Student: The target is an EF-Tu/IF-2/RF-3 family GTPase from Gammaproteobacteria.

Target sequence: PERVIDKPFLLPIEDVFSISGRGTVVTGRVERGIIKVGEEVEIVGIKETQKSTCTGVEMFRKLLDEGRAGENVGVLLRGIKREEIERGQVLAKPGTIKPHTKFESEVYI

Starting nanobody, numbered sequentially: DVQLQESGGGLVQAGGSLRLSCAASGSILGFLSVGWWRQAPGKEREFVARINILGIIELADSVKGRFTISIDSAENTLALQMNRLKPEDTAVYYCFAKGRRDYWGQGTQVTVSS

The predicted pose of the binder on its target:
């Protein structure tokens, strides 16, 4: 069976913060795959899908090169305002998650 | 699996101080957040303080200015410094960590006498 870490990156967003000098950071547990600094991500769900770049991965103010499945991390995002992201969206590898149709999204966060 | 163990509770006079500590079997820095909740007899468990994975600290309004939360990464412990204690602070204090799931300690009793 395929290992969770070998699957496309997915991180359900638990919280969103705006940090002075660093911008927007989302927190959550990496459900599958790996996110590396410099990689593009999509922010999917609830709203129109947005694209961004991971500019940092951190854990209690330690900057890491990556976040792996099973880890809780903060992910710094380029060019996204705190108000543009909300709990219940996911960070995902581009092209791997499609927003549900209105009918399929009746199950709310 | 992760186990949390509180210590430092006890009986103290109003105006006094106590320092609670929470030891974790896994790395305290690996959680989304760690913190303290408390429960007085006949009341629901209530939030006291937390530090999240970004280092952001949140305190309940009732303890701001009196309580301080901190992590000692070398000792792998979470601490709650409680100053200017009031009888209303009497409760069982629980260490809490949010990770793969929610983890709770067994609690430590704090009793503040008038």

Tutor: All structures and binding effects here are predictions from evaluating modelled interfaces, not measurements.

Student: The first mutant is N52V, in the binder's CDR2, where Asn52 only grazes target Phe17 and Phe60. What happens?

Tutor: Predicted affinity decreases, so the starting design remains the incumbent, the best so far. Val52 rests against target Phe17, and binder Arg50 gains a salt bridge to target Asp15. However, binder Ile53 loses its backbone hydrogen bond with target Phe60, and binder Leu54 leaves target Phe17 and Thr27. Those losses may outweigh the gains in this setting.

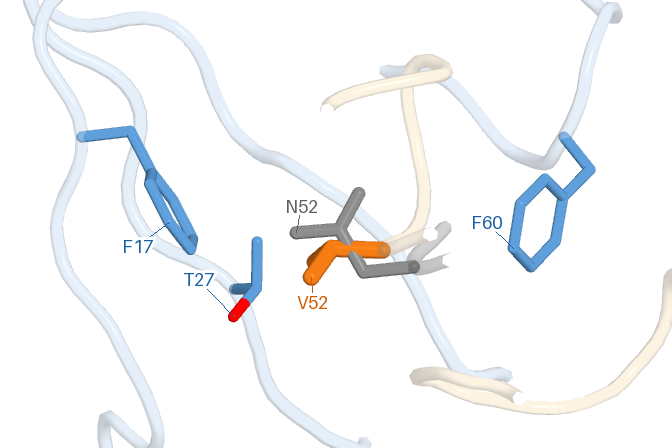
N52V, with the old side chain gray, the new one orange, and target Phe17, Thr27 and Phe60 blue. Dashes in these pictures mark polar contacts in a single prediction; the text follows the consensus of the predictions, so the two can differ.

Student: What about G30S/G55D? Gly30 in CDR1 makes a backbone hydrogen bond to target Asn72, and Gly55 in CDR2 hardly reaches target Phe60 and Arg61.

Tutor: The pair is computed to be favorable and becomes the incumbent. Ser30 keeps the hydrogen bond, while Asp55 lies against target Arg61 and forms a salt bridge. That charge pairing is a plausible cause, though neither mutation is tested alone.

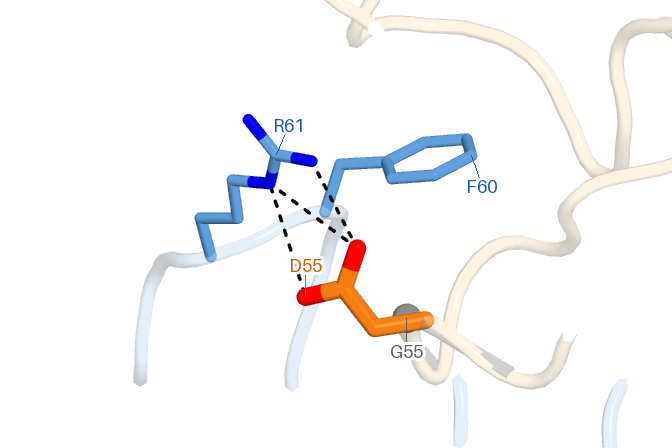
G55D beside target Phe60 and Arg61.

Student: In F31W/I51S, CDR1's Phe31 starts out brushing target Phe60 and Asn72, and CDR2's Ile51 brushing target Phe60 and Arg61. How does it fare?

Tutor: It is predicted to be harmful. Ser51 gains a hydrogen bond to target Arg61, but Trp31 only skims target Asn72, and binder Ile53 loses its packing against target Phe60 and Val73. The polar contact may not repay the lost hydrophobic ones, but the blame cannot be divided between the mutations.

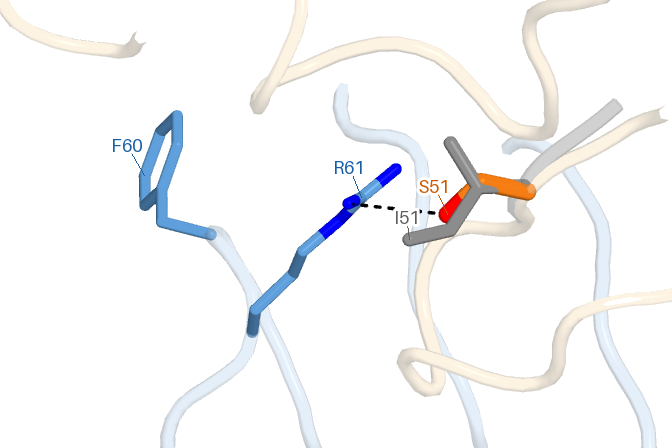
I51S with target Phe60 and Arg61.

Student: L29D/L32F changes CDR1, where Leu29 rests on target Phe60, and Leu32 on target Glu14, Thr27, Gly28 and Asn72. What is the result?

Tutor: Predicted affinity decreases sharply, and no reliable binding arrangement emerges. A charge beside an aromatic ring could be costly, as could extra bulk at position 32, but this mutant cannot distinguish them.

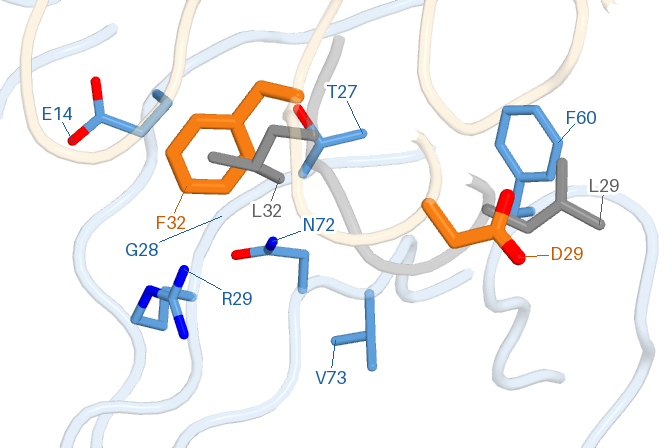
L29D/L32F among target Glu14, Thr27, Gly28, Phe60 and Asn72.

Student: And I53F? Ile53 in CDR2 sits against target Thr27, Met59, Phe60, Asn72 and Val73.

Tutor: It is computed to be strongly unfavorable, and the nanobody cannot be placed with confidence. Phenylalanine is still hydrophobic, so I infer that this site, where target strands meet a loop, needs isoleucine's shape as well as its greasiness.

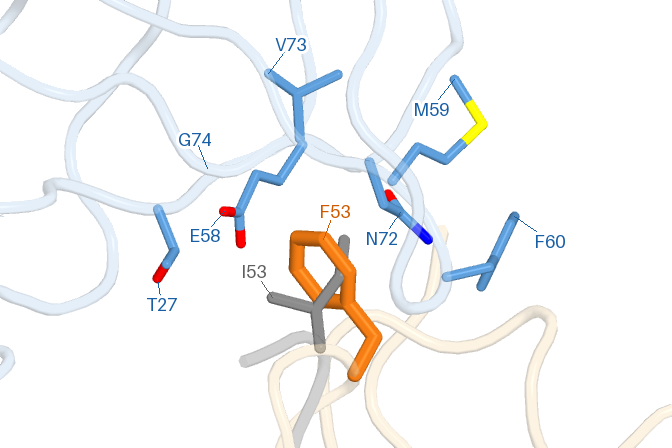
I53F amid target Thr27, Met59, Phe60, Asn72 and Val73.

Student: In CDR3, Arg100 has only glancing contact with target Arg29 and Asn72. What does R100F do?

Tutor: It is predicted to be harmless but no real help, so the incumbent stays. Phe100 packs against target Arg29 and removes a positive charge from its vicinity. That sounds useful, yet the position may be too peripheral to matter much.

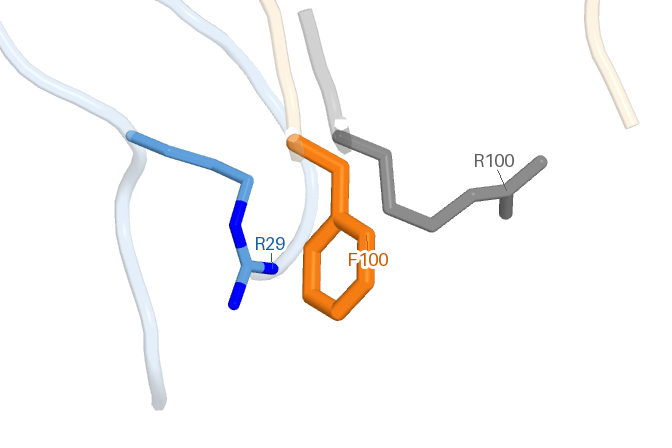
R100F next to target Arg29.

Student: How about I28L in CDR1, where Ile28 scarcely meets target Phe60?

Tutor: Predicted affinity is essentially unchanged, and Ile28 stays. Leu28 is just as marginal a contact, while binder Arg100 ends up near the like charge of target Arg29. Exchanging similar side chains at the rim probably alters little.

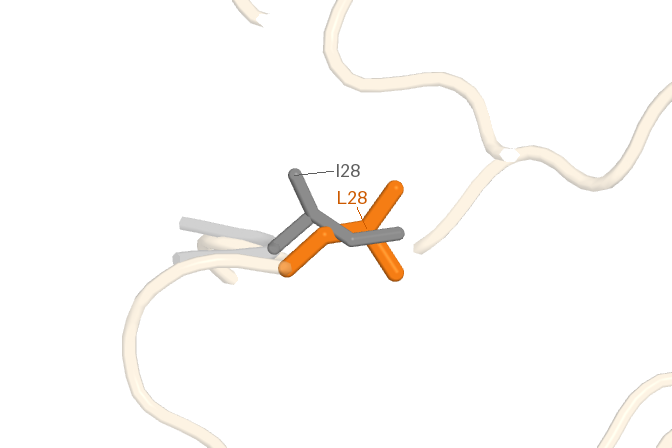
I28L, with no target residue close enough to draw.

Student: G99V adds a side chain in CDR3, where Gly99 grazes target Asn72. Does it matter?

Tutor: It is predicted to boost binding and joins G30S/G55D in the incumbent. Val99 itself still only grazes that asparagine. Elsewhere, binder Ile51 regains its packing on target Phe60, and binder Ile53 its backbone hydrogen bond to the same residue. Valine may act indirectly, perhaps by restricting a flexible loop.

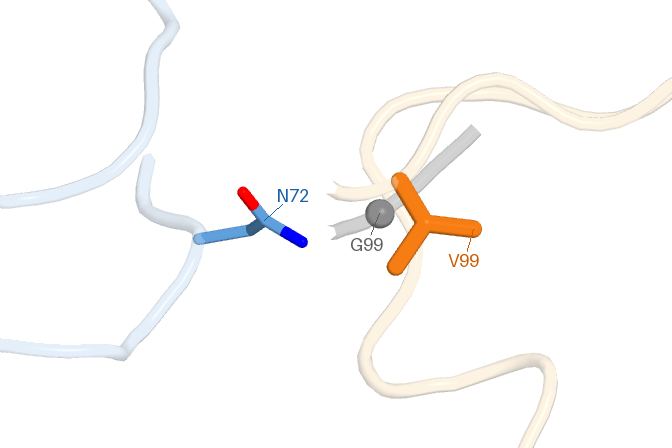
G99V near target Asn72.

Student: What of F31W/I53F? Phe31 lightly touches target Phe60 and Asn72, while Ile53 has that backbone bond and packs against target Thr27, Met59, Phe60, Asn72 and Val73.

Tutor: The combination is predicted to diminish binding greatly, leaving no trustworthy model of the complex. I53F alone behaves likewise, so it probably suffices to explain this, and Trp31 offers no rescue.

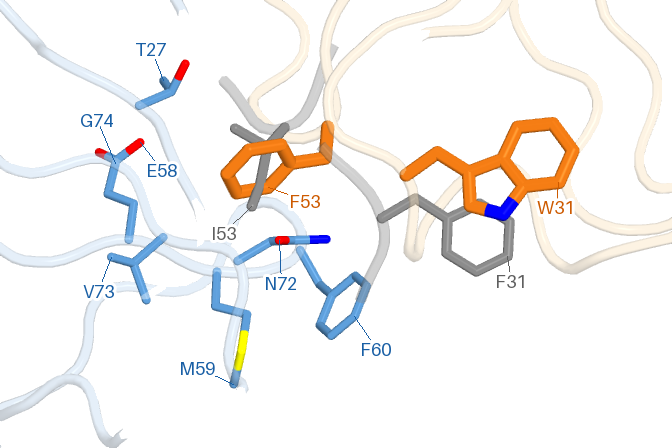
F31W/I53F with target Thr27, Met59, Phe60, Asn72 and Val73.

Student: L32T puts a smaller, more polar residue where Leu32 contacts target Thr27, Gly28 and Asn72. What follows?

Tutor: Predicted affinity decreases steeply, and the binding geometry becomes uncertain. Threonine branches close to the backbone and carries a hydroxyl, so it may fail to cover the strand surface that leucine reaches.

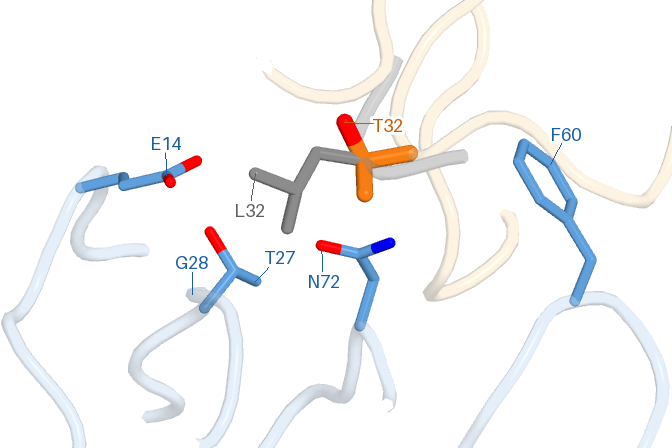
L32T facing target Glu14, Thr27, Gly28, Phe60 and Asn72.

Student: And L32F alone, putting a larger residue against those same target neighbors?

Tutor: That is computed to be very unfavorable too. Phe32 keeps those contacts and adds target Glu14 and Arg29, so the contacts alone do not explain the drop. Together with threonine, it suggests a site suited to leucine's size and shape. Touching more residues need not mean fitting better.

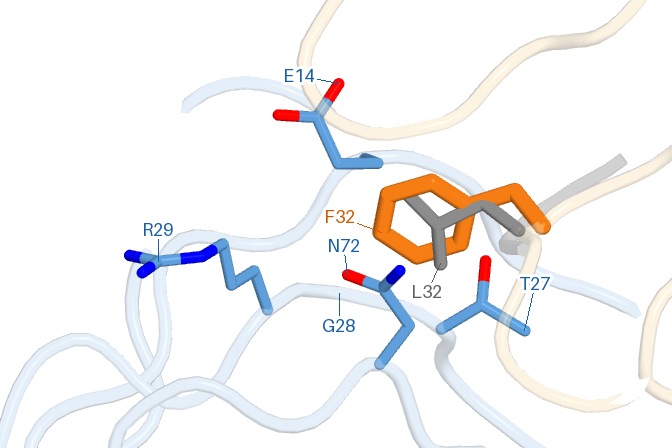
L32F facing target Glu14, Thr27, Gly28, Arg29 and Asn72.

Student: Binder Ile51 now leans on target Phe60. How does I51D turn out?

Tutor: It is predicted to diminish binding. Asp51 still contacts the ring, and binder Asp55 and framework Ile71 gain hydrogen bonds to target Arg61. Presumably these do not cover the cost of stripping water from a carboxylate beside a hydrophobic side chain.

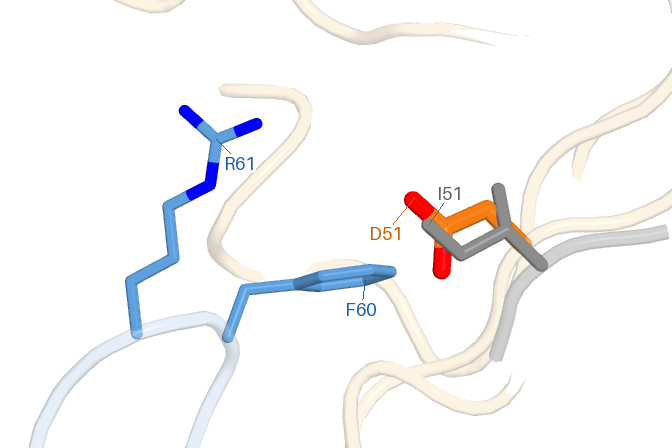
I51D alongside target Phe60 and Arg61.

Student: Leu54 in CDR2 touches target Phe17, Ile19, Val25, Thr27 and Glu58. What is predicted for L54R?

Tutor: Predicted affinity decreases greatly, with no dependable placement of the nanobody. Although target Glu58 offers an opposite charge, the patch is largely hydrophobic and probably accommodates a long, charged side chain poorly.

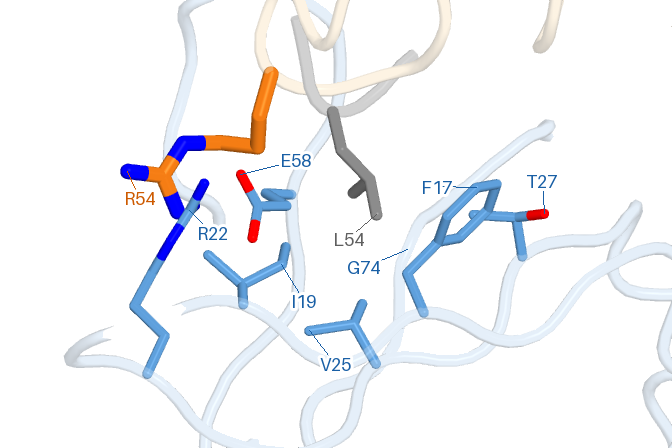
L54R laid onto the incumbent's pose, with target Phe17, Ile19, Arg22, Val25, Thr27 and Glu58.

Student: N52L replaces the binder asparagine that skims target Phe17 and Phe60. How does leucine do?

Tutor: It is predicted to be very harmful, and the complex is too uncertain to read contacts from. Aromatic neighbors might seem to invite a hydrophobic residue, but leucine's shape may crowd them or disturb CDR2.

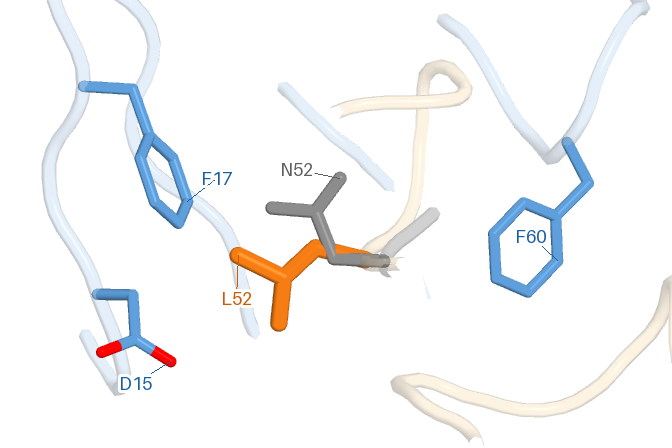
N52L near target Asp15, Phe17 and Phe60.

Student: What about I53R, at the isoleucine nestled among target Thr27, Met59, Phe60, Asn72 and Val73?

Tutor: It is computed to be highly unfavorable, and no convincing bound structure results. Arginine would bring length and charge into a mostly nonpolar site. As with phenylalanine, the likely problem is losing a compact hydrophobic fit.

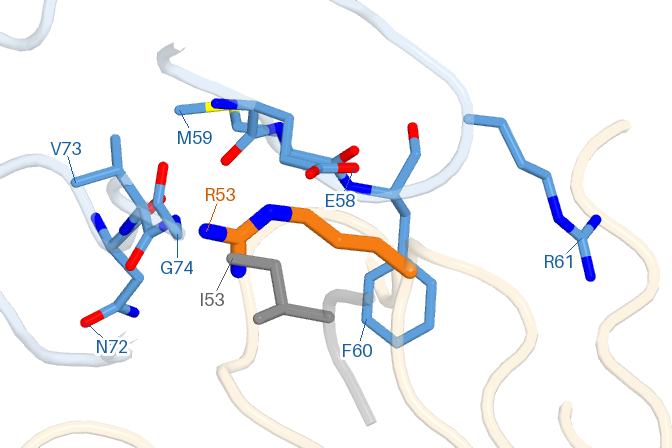
I53R laid onto the incumbent's pose, with target Glu58, Met59, Phe60, Asn72 and Val73.

Student: F31G removes a binder side chain that hardly touches target Phe60 and Asn72. Is there any effect?

Tutor: Predicted affinity decreases. Gly31 remains at the margin, but binder Ile51 loses its packing on target Phe60, and binder Ile53 its backbone bond there. Phe31 may support the binding loops in a way that flexible glycine cannot.

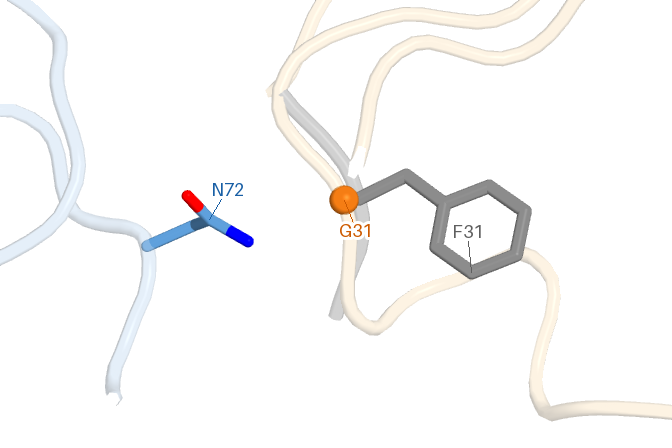
F31G beside target Asn72.

Student: N52V comes up again, now on the G30S/G55D/G99V incumbent, where Asn52 still only brushes target Phe17 and Phe60. What happens here?

Tutor: Predicted affinity increases, making this mutant the incumbent. As before, Val52 packs against target Phe17, binder Arg50 pairs with target Asp15, and binder Ile53 loses its backbone bond. This time binder Ile71 also gains a backbone hydrogen bond to target Arg61, and binder Lys98 settles against target Glu14. The intervening mutations may let the interface accommodate compact valine, though not the longer leucine. A mutation's effect can reverse with its background.

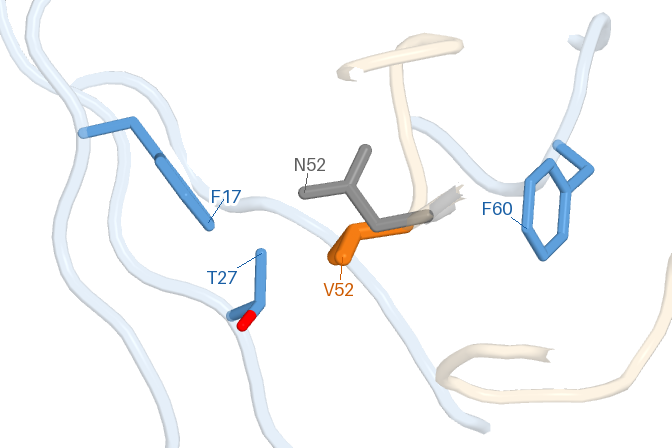
N52V with target Phe17, Thr27 and Phe60.

Student: L29Y puts an aromatic ring where binder Leu29 meets target Phe60. How does that compare?

Tutor: It is predicted to diminish binding severely. Tyr29 contacts target Phe60 and Arg61, but binder Lys98 loses both its packing and its salt bridge with target Glu14. The larger ring may shift the nanobody at the expense of contacts elsewhere.

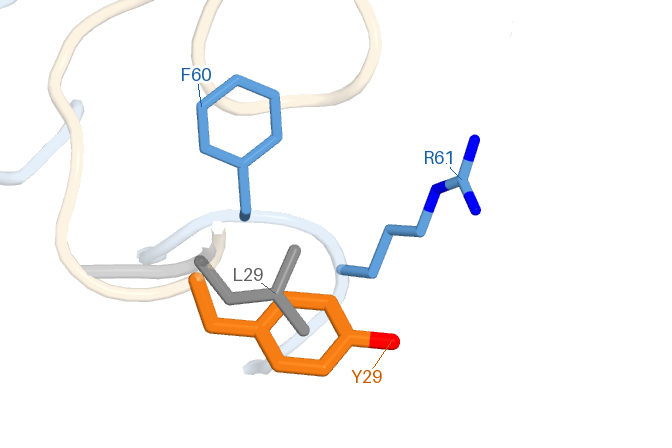
L29Y against target Phe60 and Arg61.

Student: Which design is best overall?

Tutor: The one carrying G30S/N52V/G55D/G99V. Its predicted binding is far better than the starting design's, and its interface is modelled with confidence.

Its sequence is: DVQLQESGGGLVQAGGSLRLSCAASGSILSFLSVGWWRQAPGKEREFVARIVILDIIELADSVKGRFTISIDSAENTLALQMNRLKPEDTAVYYCFAKVRRDYWGQGTQVTVSS

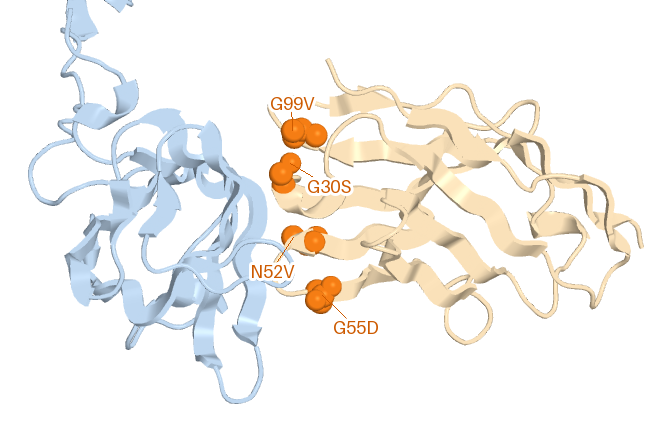
The final complex, with the target pale blue, the binder pale orange, and side chains that differ from the start as orange spheres.

Student: So what does this target want from a binder?

Tutor: The predictions favor a closely fitted aliphatic core. Binder Leu29 and Ile51 meet target Phe60, and binder Ile53 fits among target Met59, Phe60, Asn72 and Val73. Binder Leu32 covers target Thr27 and Gly28, while binder Leu54 and Ile56 share the target's Phe17, Ile19 and Val25 patch. Valine at binder position 52 extends that core, though it is favored only in the later background.

Around the core, the models favor complementary charges: binder Asp55 with target Arg61, binder Arg50 with target Asp15, and binder Lys98 with target Glu14. They also prefer binder Phe31 and Val99 to glycine, possibly for loop support, while positions 28 and 100 tolerate the mutations tried.

They disfavor aromatic replacements at binder positions 29, 32 and 53, threonine at 32, leucine at 52, and the charges tried at 51, 53 and 54. On this surface, matching shape appears to matter more than adding contacts.